Designing a minibinder against a PilZ domain-containing protein

The target was a PilZ domain-containing protein from Desulfobotulus.

Target sequence: MIQTKNPAEKRRFPFRPETRNLIHFTVLGEEGAITMQGMGRTLNISLGGVLLEIHAPVPEGKKVQLSMGMGDDVLDLDAVVAHARPSGKNTIYAGLSFLPMTGPKAKLLSLFIEQFESE

Starting binder sequence: MSEEELIELLEELEELEEKIESVAEDEVEELEDLLEKALEIIEKIFNYKFPGNAKKFFKHVFKKAKSVNAKLFAQFIESFIKILKEEQ

Here is the predicted structure of the unmutated complex.
Amino acid sequence: MIQTKNPAEKRRFPFRPETRNLIHFTVLGEEGAITMQGMGRTLNISLGGVLLEIHAPVPEGKKVQLSMGMGDDVLDLDAVVAHARPSGKNTIYAGLSFLPMTGPKAKLLSLFIEQFESE
Amino acid sequence: MSEEELIELLEELEELEEKIESVAEDEVEELEDLLEKALEIIEKIFNYKFPGNAKKFFKHVFKKAKSVNAKLFAQFIESFIKILKEEQ
């Protein structure tokens, strides 16, 4: 019997060569100084936020800048770490809430969500 | 590229990460050389694992990751390696 699902029960993860699941993040501290960065995997996403699987703890409440890909397009979003908890593996599940964005950016995010969830 | 060659590149990338973390901040030329070598390896791995799409995404990300500072770039390298290794 083969079970390949992430315990969070969302999308097929991890080891797919699909860039729409990969996200780059930077964590901001005082005066906008970058204090951390890395790559992670998007487990699910909505207009209000994103759940990431990452490899280092991130502090709750800190501002995060995200870069994600949609085909040949790149979407940069601002968010705040709403919660972060161990996954039960050597990774961290981090829930990020998006900060206010422009109407055009929200529309791009909607298209990204449709592609991420398409079948 | 072969899976054997991929493993060798990942090992080389790990060595570069350690060197970048250990180099003093004022050794600018050594850091720039190490960063350039790391980016070349990352690009080779990227082209093997993600052929045919998302070039703009990774170009954008690499530019952002490189522009922070060398020690934070090592964090980027580490996370990239971990994602790739967790296929196994």
């Amino acid at each position: 019997m083969i079970q390949t699902k992430n315990p969070a029960e969302k999308r097929r993860f991890p080891f797919r060569p699909e860039t729409r699941n990969l996200i780059h993040f930077t964590v901001l501290g005082e005066e906008g100084a970058i204090t951390m960065q890395g790559m992670g995997r998007t487990l699910n996403i909505s207009l209000g936020g994103v759940l990431l699987e990452i490899h280092a703890p991130v502090p709750e409440g800190k501002k995060v800048q995200l870069s994600m890909g949609m085909g040949d397009d790149v979407l940069d979003l601002d968010a705040v770490v709403a919660h972060a908890r161990p996954s039960g593996k050597n990774t961290i599940y981090a829930g990020l809430s998006f900060l206010p964005m422009t109407g055009p950016k929200a529309k791009l995010l909607s298209l990204f969500i449709e592609q991420f969830e398409s079948e | 590229m072969s899976e054997e060659e991929l493993i060798e590149l990942l090992e080389e990338l790990e060595e570069l990460e350690e060197k970048i973390e250990s180099v003093a901040e004022d050794e600018v030329e050594e850091l720039e050389d190490l960063l350039e070598k790391a980016l070349e390896i990352i690009e080779k791995i990227f082209n093997y694992k993600f052929p045919g799409n998302a070039k703009k995404f990774f170009k954008h990300v690499f530019k952002k990751a490189k522009s922070v500072n060398a020690k934070l770039f090592a964090q980027f390298i580490e996370s990239f390696i971990k994602i790739l290794k967790e296929e196994q």

All structures and binding effects described here, however plausible, were computed rather than measured.

In round 1, with Asn53Met/Leu72Met/Glu86Asp in place, the binder matched its parent, the starting design, in predicted binding. Met72, in helix 4, kept leucine's contacts and added target Met36, while Met53 only grazed the target. The shorter Asp86 lost the salt bridge to target Arg41 but still hydrogen-bonded to His55. The parent was retained.

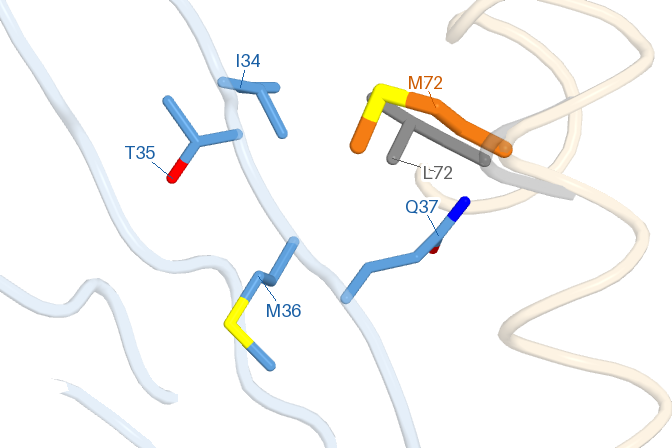
Leu72Met beside target Ile34, Thr35, Met36 and Gln37, with the old side chain gray, the new one orange and target residues blue. These views use one predicted model apiece and draw its polar contacts as dashes; the text goes by what most predictions agree on, which may be fewer bonds.

In round 2, Asn53Asp/Glu86Gln/Glu87Ser left predicted binding essentially unchanged and was not adopted. Neutral Gln86 gave up the salt bridge and hydrogen-bonded to target Glu53 and His55; the other new residues made little contact. The bridge to target Arg41 again seemed dispensable.

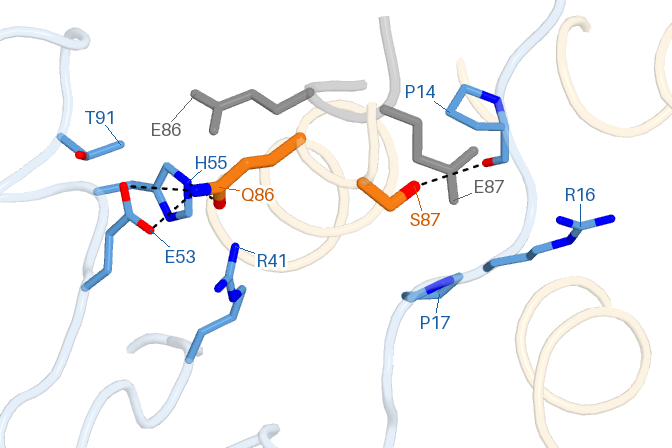
Glu86Gln/Glu87Ser with target Arg41, Glu53 and His55.

The round 3 variant, Lys56Arg/Phe76Tyr/Ile83Leu, was expected to bind more weakly than the parent and was discarded. Arg56 gained a salt bridge to target Asp73, while Leu83 lost the backbone hydrogen bond to target Arg41. Tyr76 packed where phenylalanine had, against target His24, Gln37 and Met39. Burying its hydroxyl may have been costly, but the contacts identified no clear cause.

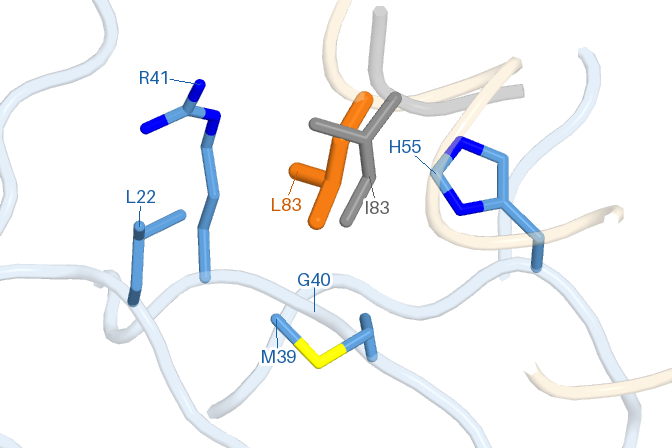
Ile83Leu with target Leu22, Met39, Gly40 and Arg41.

Modelled with the target in round 4, Ala65Glu/Phe76Ile/Ser79Ala appeared to be a far weaker binder and was dropped. Glu65 traded a backbone hydrogen bond to target Gln37 for a bond to Thr26. Ile76 no longer reached target Met39, and Ala79 lacked the hydroxyl that had bonded to that residue's backbone. Together these changes probably loosened the hold on this target strand.

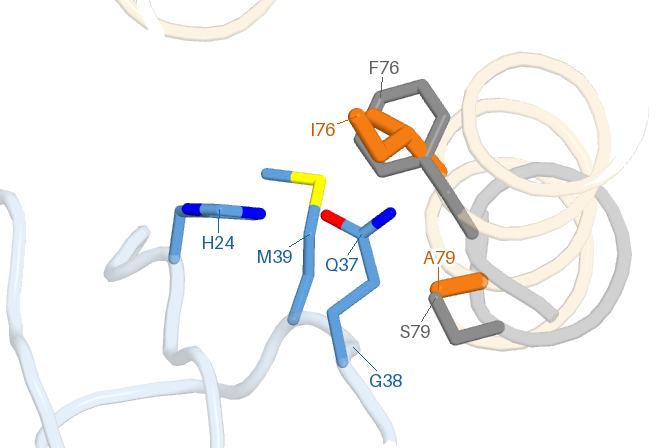
Phe76Ile/Ser79Ala with target His24, Gln37, Gly38 and Met39.

For His60Met/Val61Ala/Leu72Val, in round 5, the computed change in binding was a decrease, so the parent stood. Ala61 still touched target His24, and Val72 shifted from target Ile34 toward Met36. In helix 3, Met60 could not reproduce histidine's hydrogen bonds to target Ser67 and Asp76, a plausible but unisolated cause.

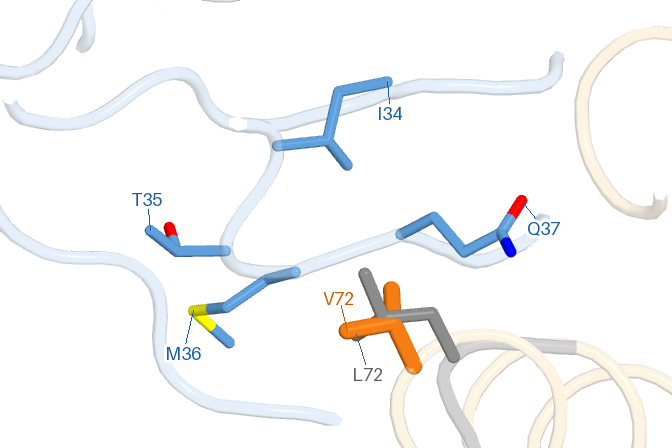
Leu72Val with target Ile34, Thr35, Met36 and Gln37.

In round 6, Ser79Arg looked like a worse binder than the parent in the model and was rejected. Serine had fitted against target Gly38 and Met39 and hydrogen-bonded to the Met39 backbone. Arginine bonded to the backbone of target Gln37 instead and lost Met39 altogether, suggesting that this close approach suited a small polar side chain.

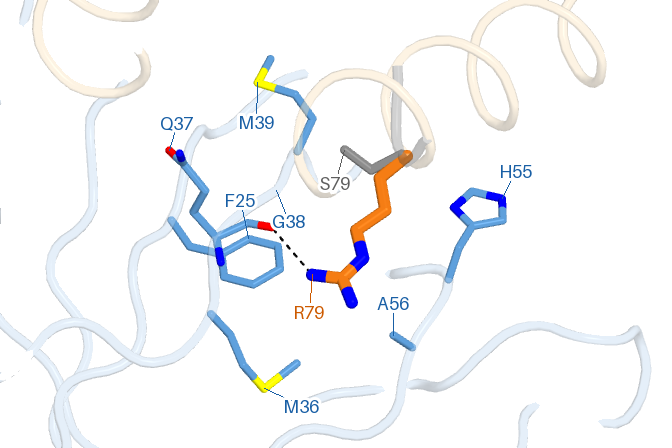
Ser79Arg with target Gln37, Gly38, Met39 and Ala56.

With Phe57Ile/Phe73Leu/Glu86Phe in place in round 7, the binder underperformed the parent in the prediction and was set aside. Phe57, in helix 3, had packed against target Leu22, Met39, Met68 and Gly69; isoleucine reached only Gly69 and Val74. Phe86 lost glutamate's polar bonds, and Leu73 remained peripheral. The binder also shifted on the target, further obscuring individual effects.

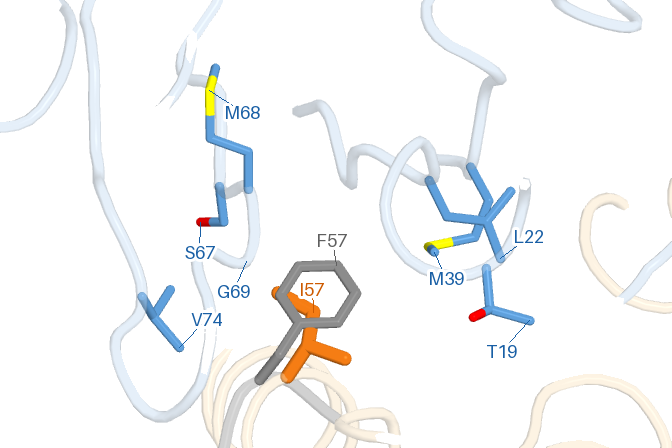
Phe57Ile with target Leu22, Met39, Met68, Gly69 and Val74.

In round 8, Leu35Ile strengthened predicted binding and gave the new parent. Neither side chain at this helix 2 position made steady contact with the target, and binder Ile83 even lost its backbone hydrogen bond to target Arg41. The contacts did not explain the gain; an effect on the binder's own packing was possible.

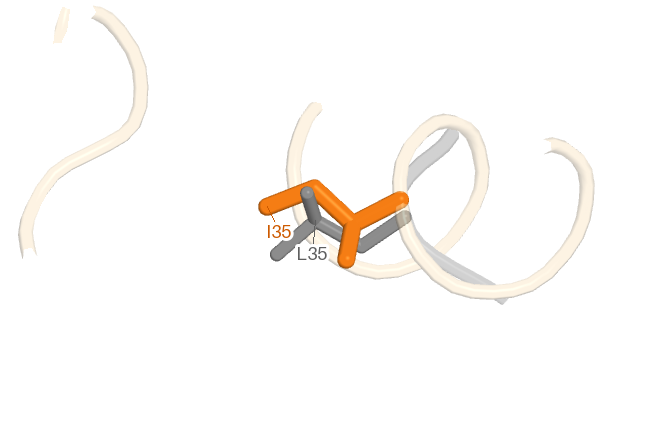
Leu35Ile, with no target residue near enough to be drawn.

The round 9 variant, Asn53Asp/Phe57Ile/Glu87Lys, was predicted to bind more weakly than this parent and was not kept. Ile57 again forfeited most of the ring's packing. Asp53 placed a negative charge near target Asp72, although that substitution had been tolerated in round 2. Lys87, like glutamate before it, only brushed target Arg41.

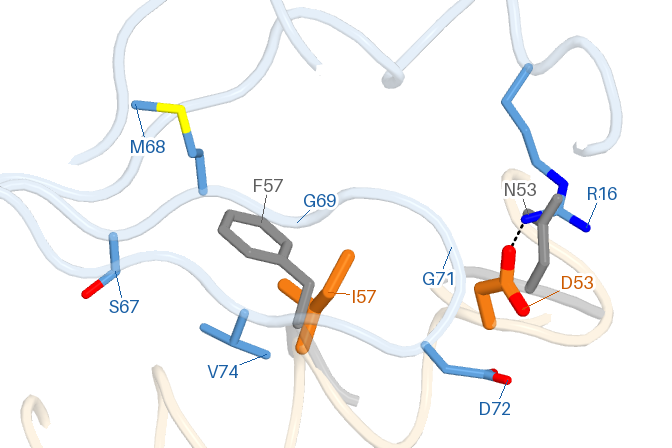
Phe57Ile/Asn53Asp with target Gly69, Asp72 and Val74.

Modelled in round 10, Val61Leu appeared to be a weaker binder and was discarded. Valine had rested on target His24. The longer leucine also reached target Met39, while binder Phe57 lost its own contact there, so the extra bulk may have crowded the neighbouring ring.

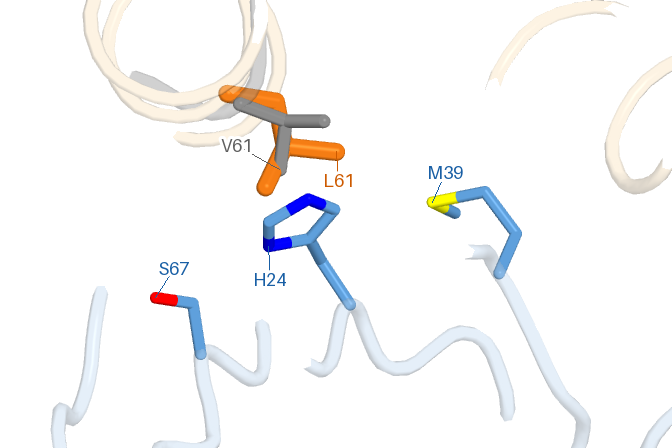
Val61Leu with target His24, Met39 and Ser67.

For Phe57Leu, in round 11, computed binding decreased, and the parent stayed. Phenylalanine had spanned target Leu22, Ile23, Met39, Ser67, Met68 and Gly69, whereas leucine retained only Gly69. This single substitution suggested that hydrophobicity alone was insufficient: a broad, flat ring could cover the surface left open by the glycine.

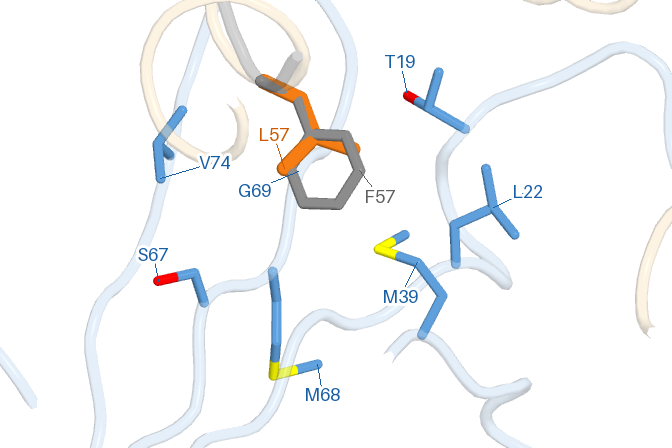
Phe57Leu with target Leu22, Met39, Met68 and Gly69.

In round 12, Glu8Lys/Val61Ala/Ile83Leu looked neither better nor worse than the parent in the model and was not adopted. Lys8 lay outside the interface, Ala61 kept target His24, and Leu83 extended its packing to target Arg41 and His55. Their tolerance here hinted that the losses in rounds 3 and 5 came from the accompanying substitutions.

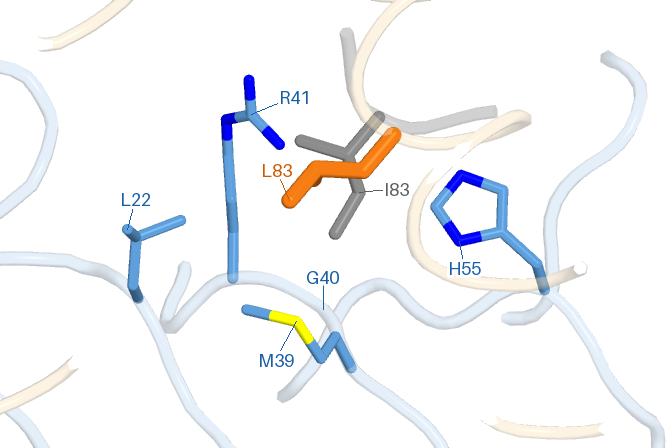
Ile83Leu with target Leu22, Met39, Arg41 and His55.

With Ala54Leu/Lys82Asn/Leu84Val in place in round 13, the binder outperformed the parent in the prediction and replaced it. Loop residue Leu54 lightly touched target Arg20 as well as Thr19, Asn82 kept lysine's packing on target His55, and Val84 made no steady contact. Binder Ile83 packed against target Arg41 and regained its backbone hydrogen bond. These small adjustments did not single out one substitution.

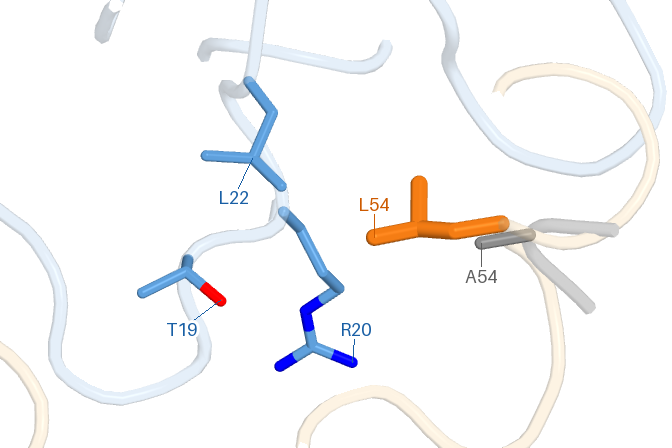
Ala54Leu with target Thr19, Arg20 and Leu22.

In round 14, Phe57Met/Phe58Asp/Phe80Leu weakened predicted binding and was dropped. Met57 held only target Met68 and Gly69. Asp58 abandoned the packing on target Leu22 and Met39, and Leu80 lost a faint contact with the latter. Stripping the aromatic rings from this greasy patch probably accounted for the decline.

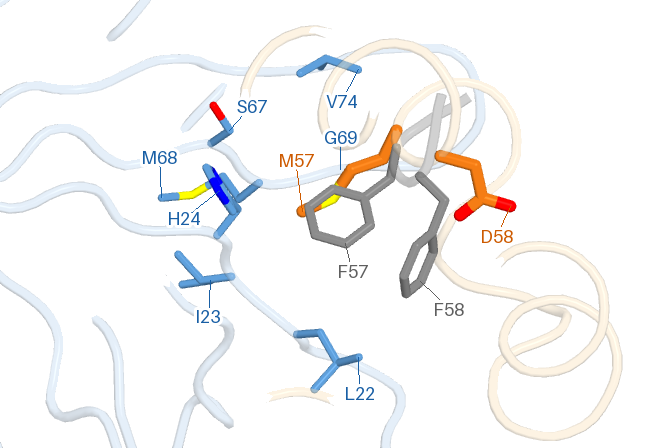
Phe57Met/Phe58Asp with target Leu22, Ile23, Met68 and Gly69.

The round 15 variant, His60Phe/Lys64Arg/Ala65Leu, was expected to bind more weakly than the parent and was rejected. Arg64 preserved a hydrogen bond to target Ser67, but Phe60 lost those to target Ser67 and Asp76, and Leu65 lost the backbone bond to target Gln37. As in rounds 4 and 5, enlarging residue 65 or making residue 60 nonpolar accompanied a decline.

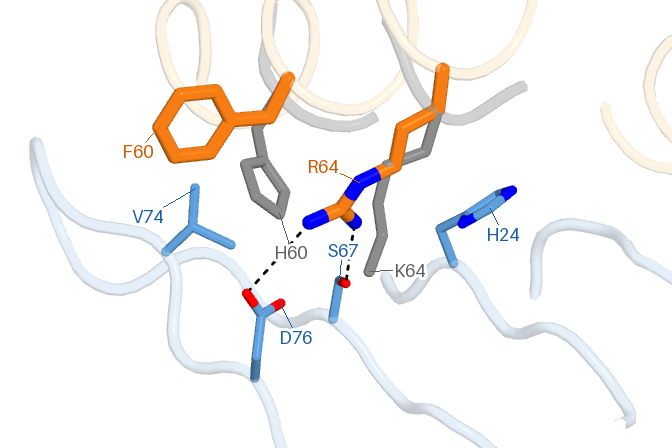
His60Phe/Lys64Arg with target Ser67, Val74 and Asp76.

Modelled in round 16, Phe62Leu/Val68Gly/Leu72Thr appeared to be a stronger binder and became the parent. Leu62 made no steady contact, and loop residue Gly68 largely withdrew from target Ile34. Thr72 kept the backbone hydrogen bond to target Gln37 and now packed against it, while binder Gln75 took over the contact with target Met36. Smaller size alone was an unlikely explanation, since the Val72 variant had fared worse, and the contributions could not be separated.

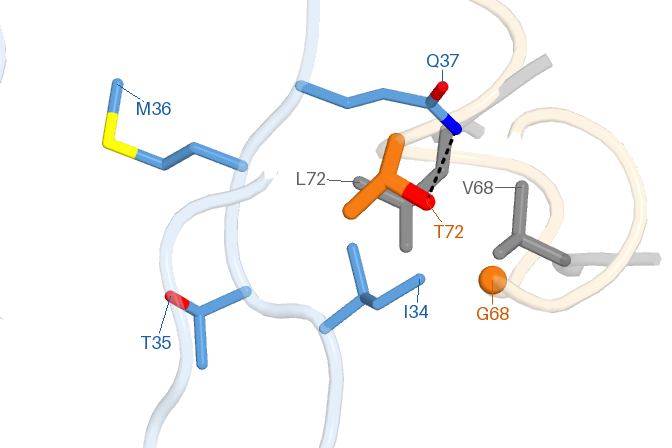
Leu72Thr/Val68Gly with target Ile34, Thr35, Met36 and Gln37.

For Lys64Ile, in round 17, the computed change in binding was negligible, and the parent was kept. Isoleucine exchanged a salt bridge with target Asp76 for packing on target His24, apparently an even trade.

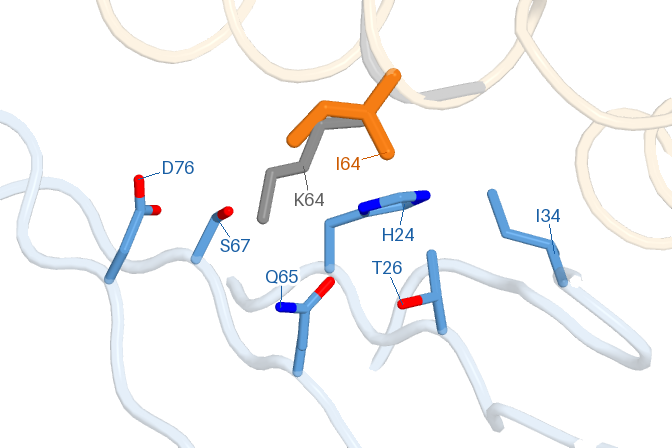
Lys64Ile with target His24, Ser67 and Asp76.

The best design was therefore that of round 16, carrying Leu35Ile/Ala54Leu/Phe62Leu/Val68Gly/Leu72Thr/Lys82Asn/Leu84Val. It was predicted to bind far better than the starting design, with a confidently modelled interface.

Final binder sequence: MSEEELIELLEELEELEEKIESVAEDEVEELEDLIEKALEIIEKIFNYKFPGNLKKFFKHVLKKAKSGNAKTFAQFIESFINIVKEEQ

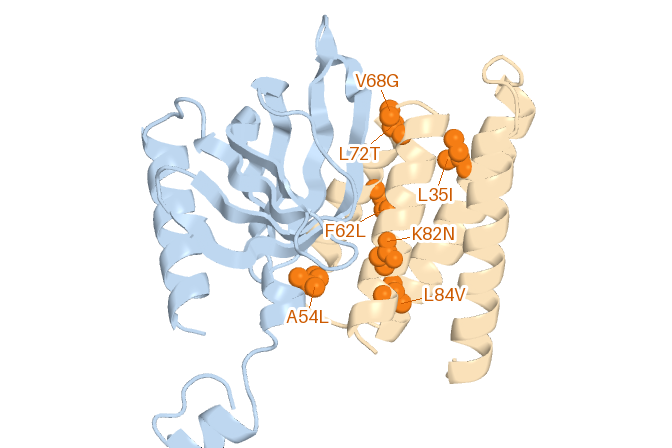
The final complex, with the target pale blue, the binder pale orange and side chains that differ from the start as orange spheres.

The predictions favored a binder that held the target's strands with helices 3 and 4. Single substitutions supported an aromatic Phe57 over target Leu22, Met39 and Gly69, a compact residue 61 against target His24, and a small, hydrogen-bonding Ser79 at the target Met39 backbone. Combined substitutions less directly supported Phe76 on target Met39, a polar His60 facing target Ser67 and Asp76, and a small Ala65 beside target Gln37. Residue 83 accepted isoleucine or leucine, and residue 72 accepted leucine, methionine or threonine, while the salt bridges from residues 64 and 86 seemed optional. The gains came from changes at the margins of the interface or outside it. The changes to avoid, by these predictions, were aliphatic replacements for Phe57, added bulk at residues 61 and 79, and probably the loss of hydrogen bonds from residues 60 and 65.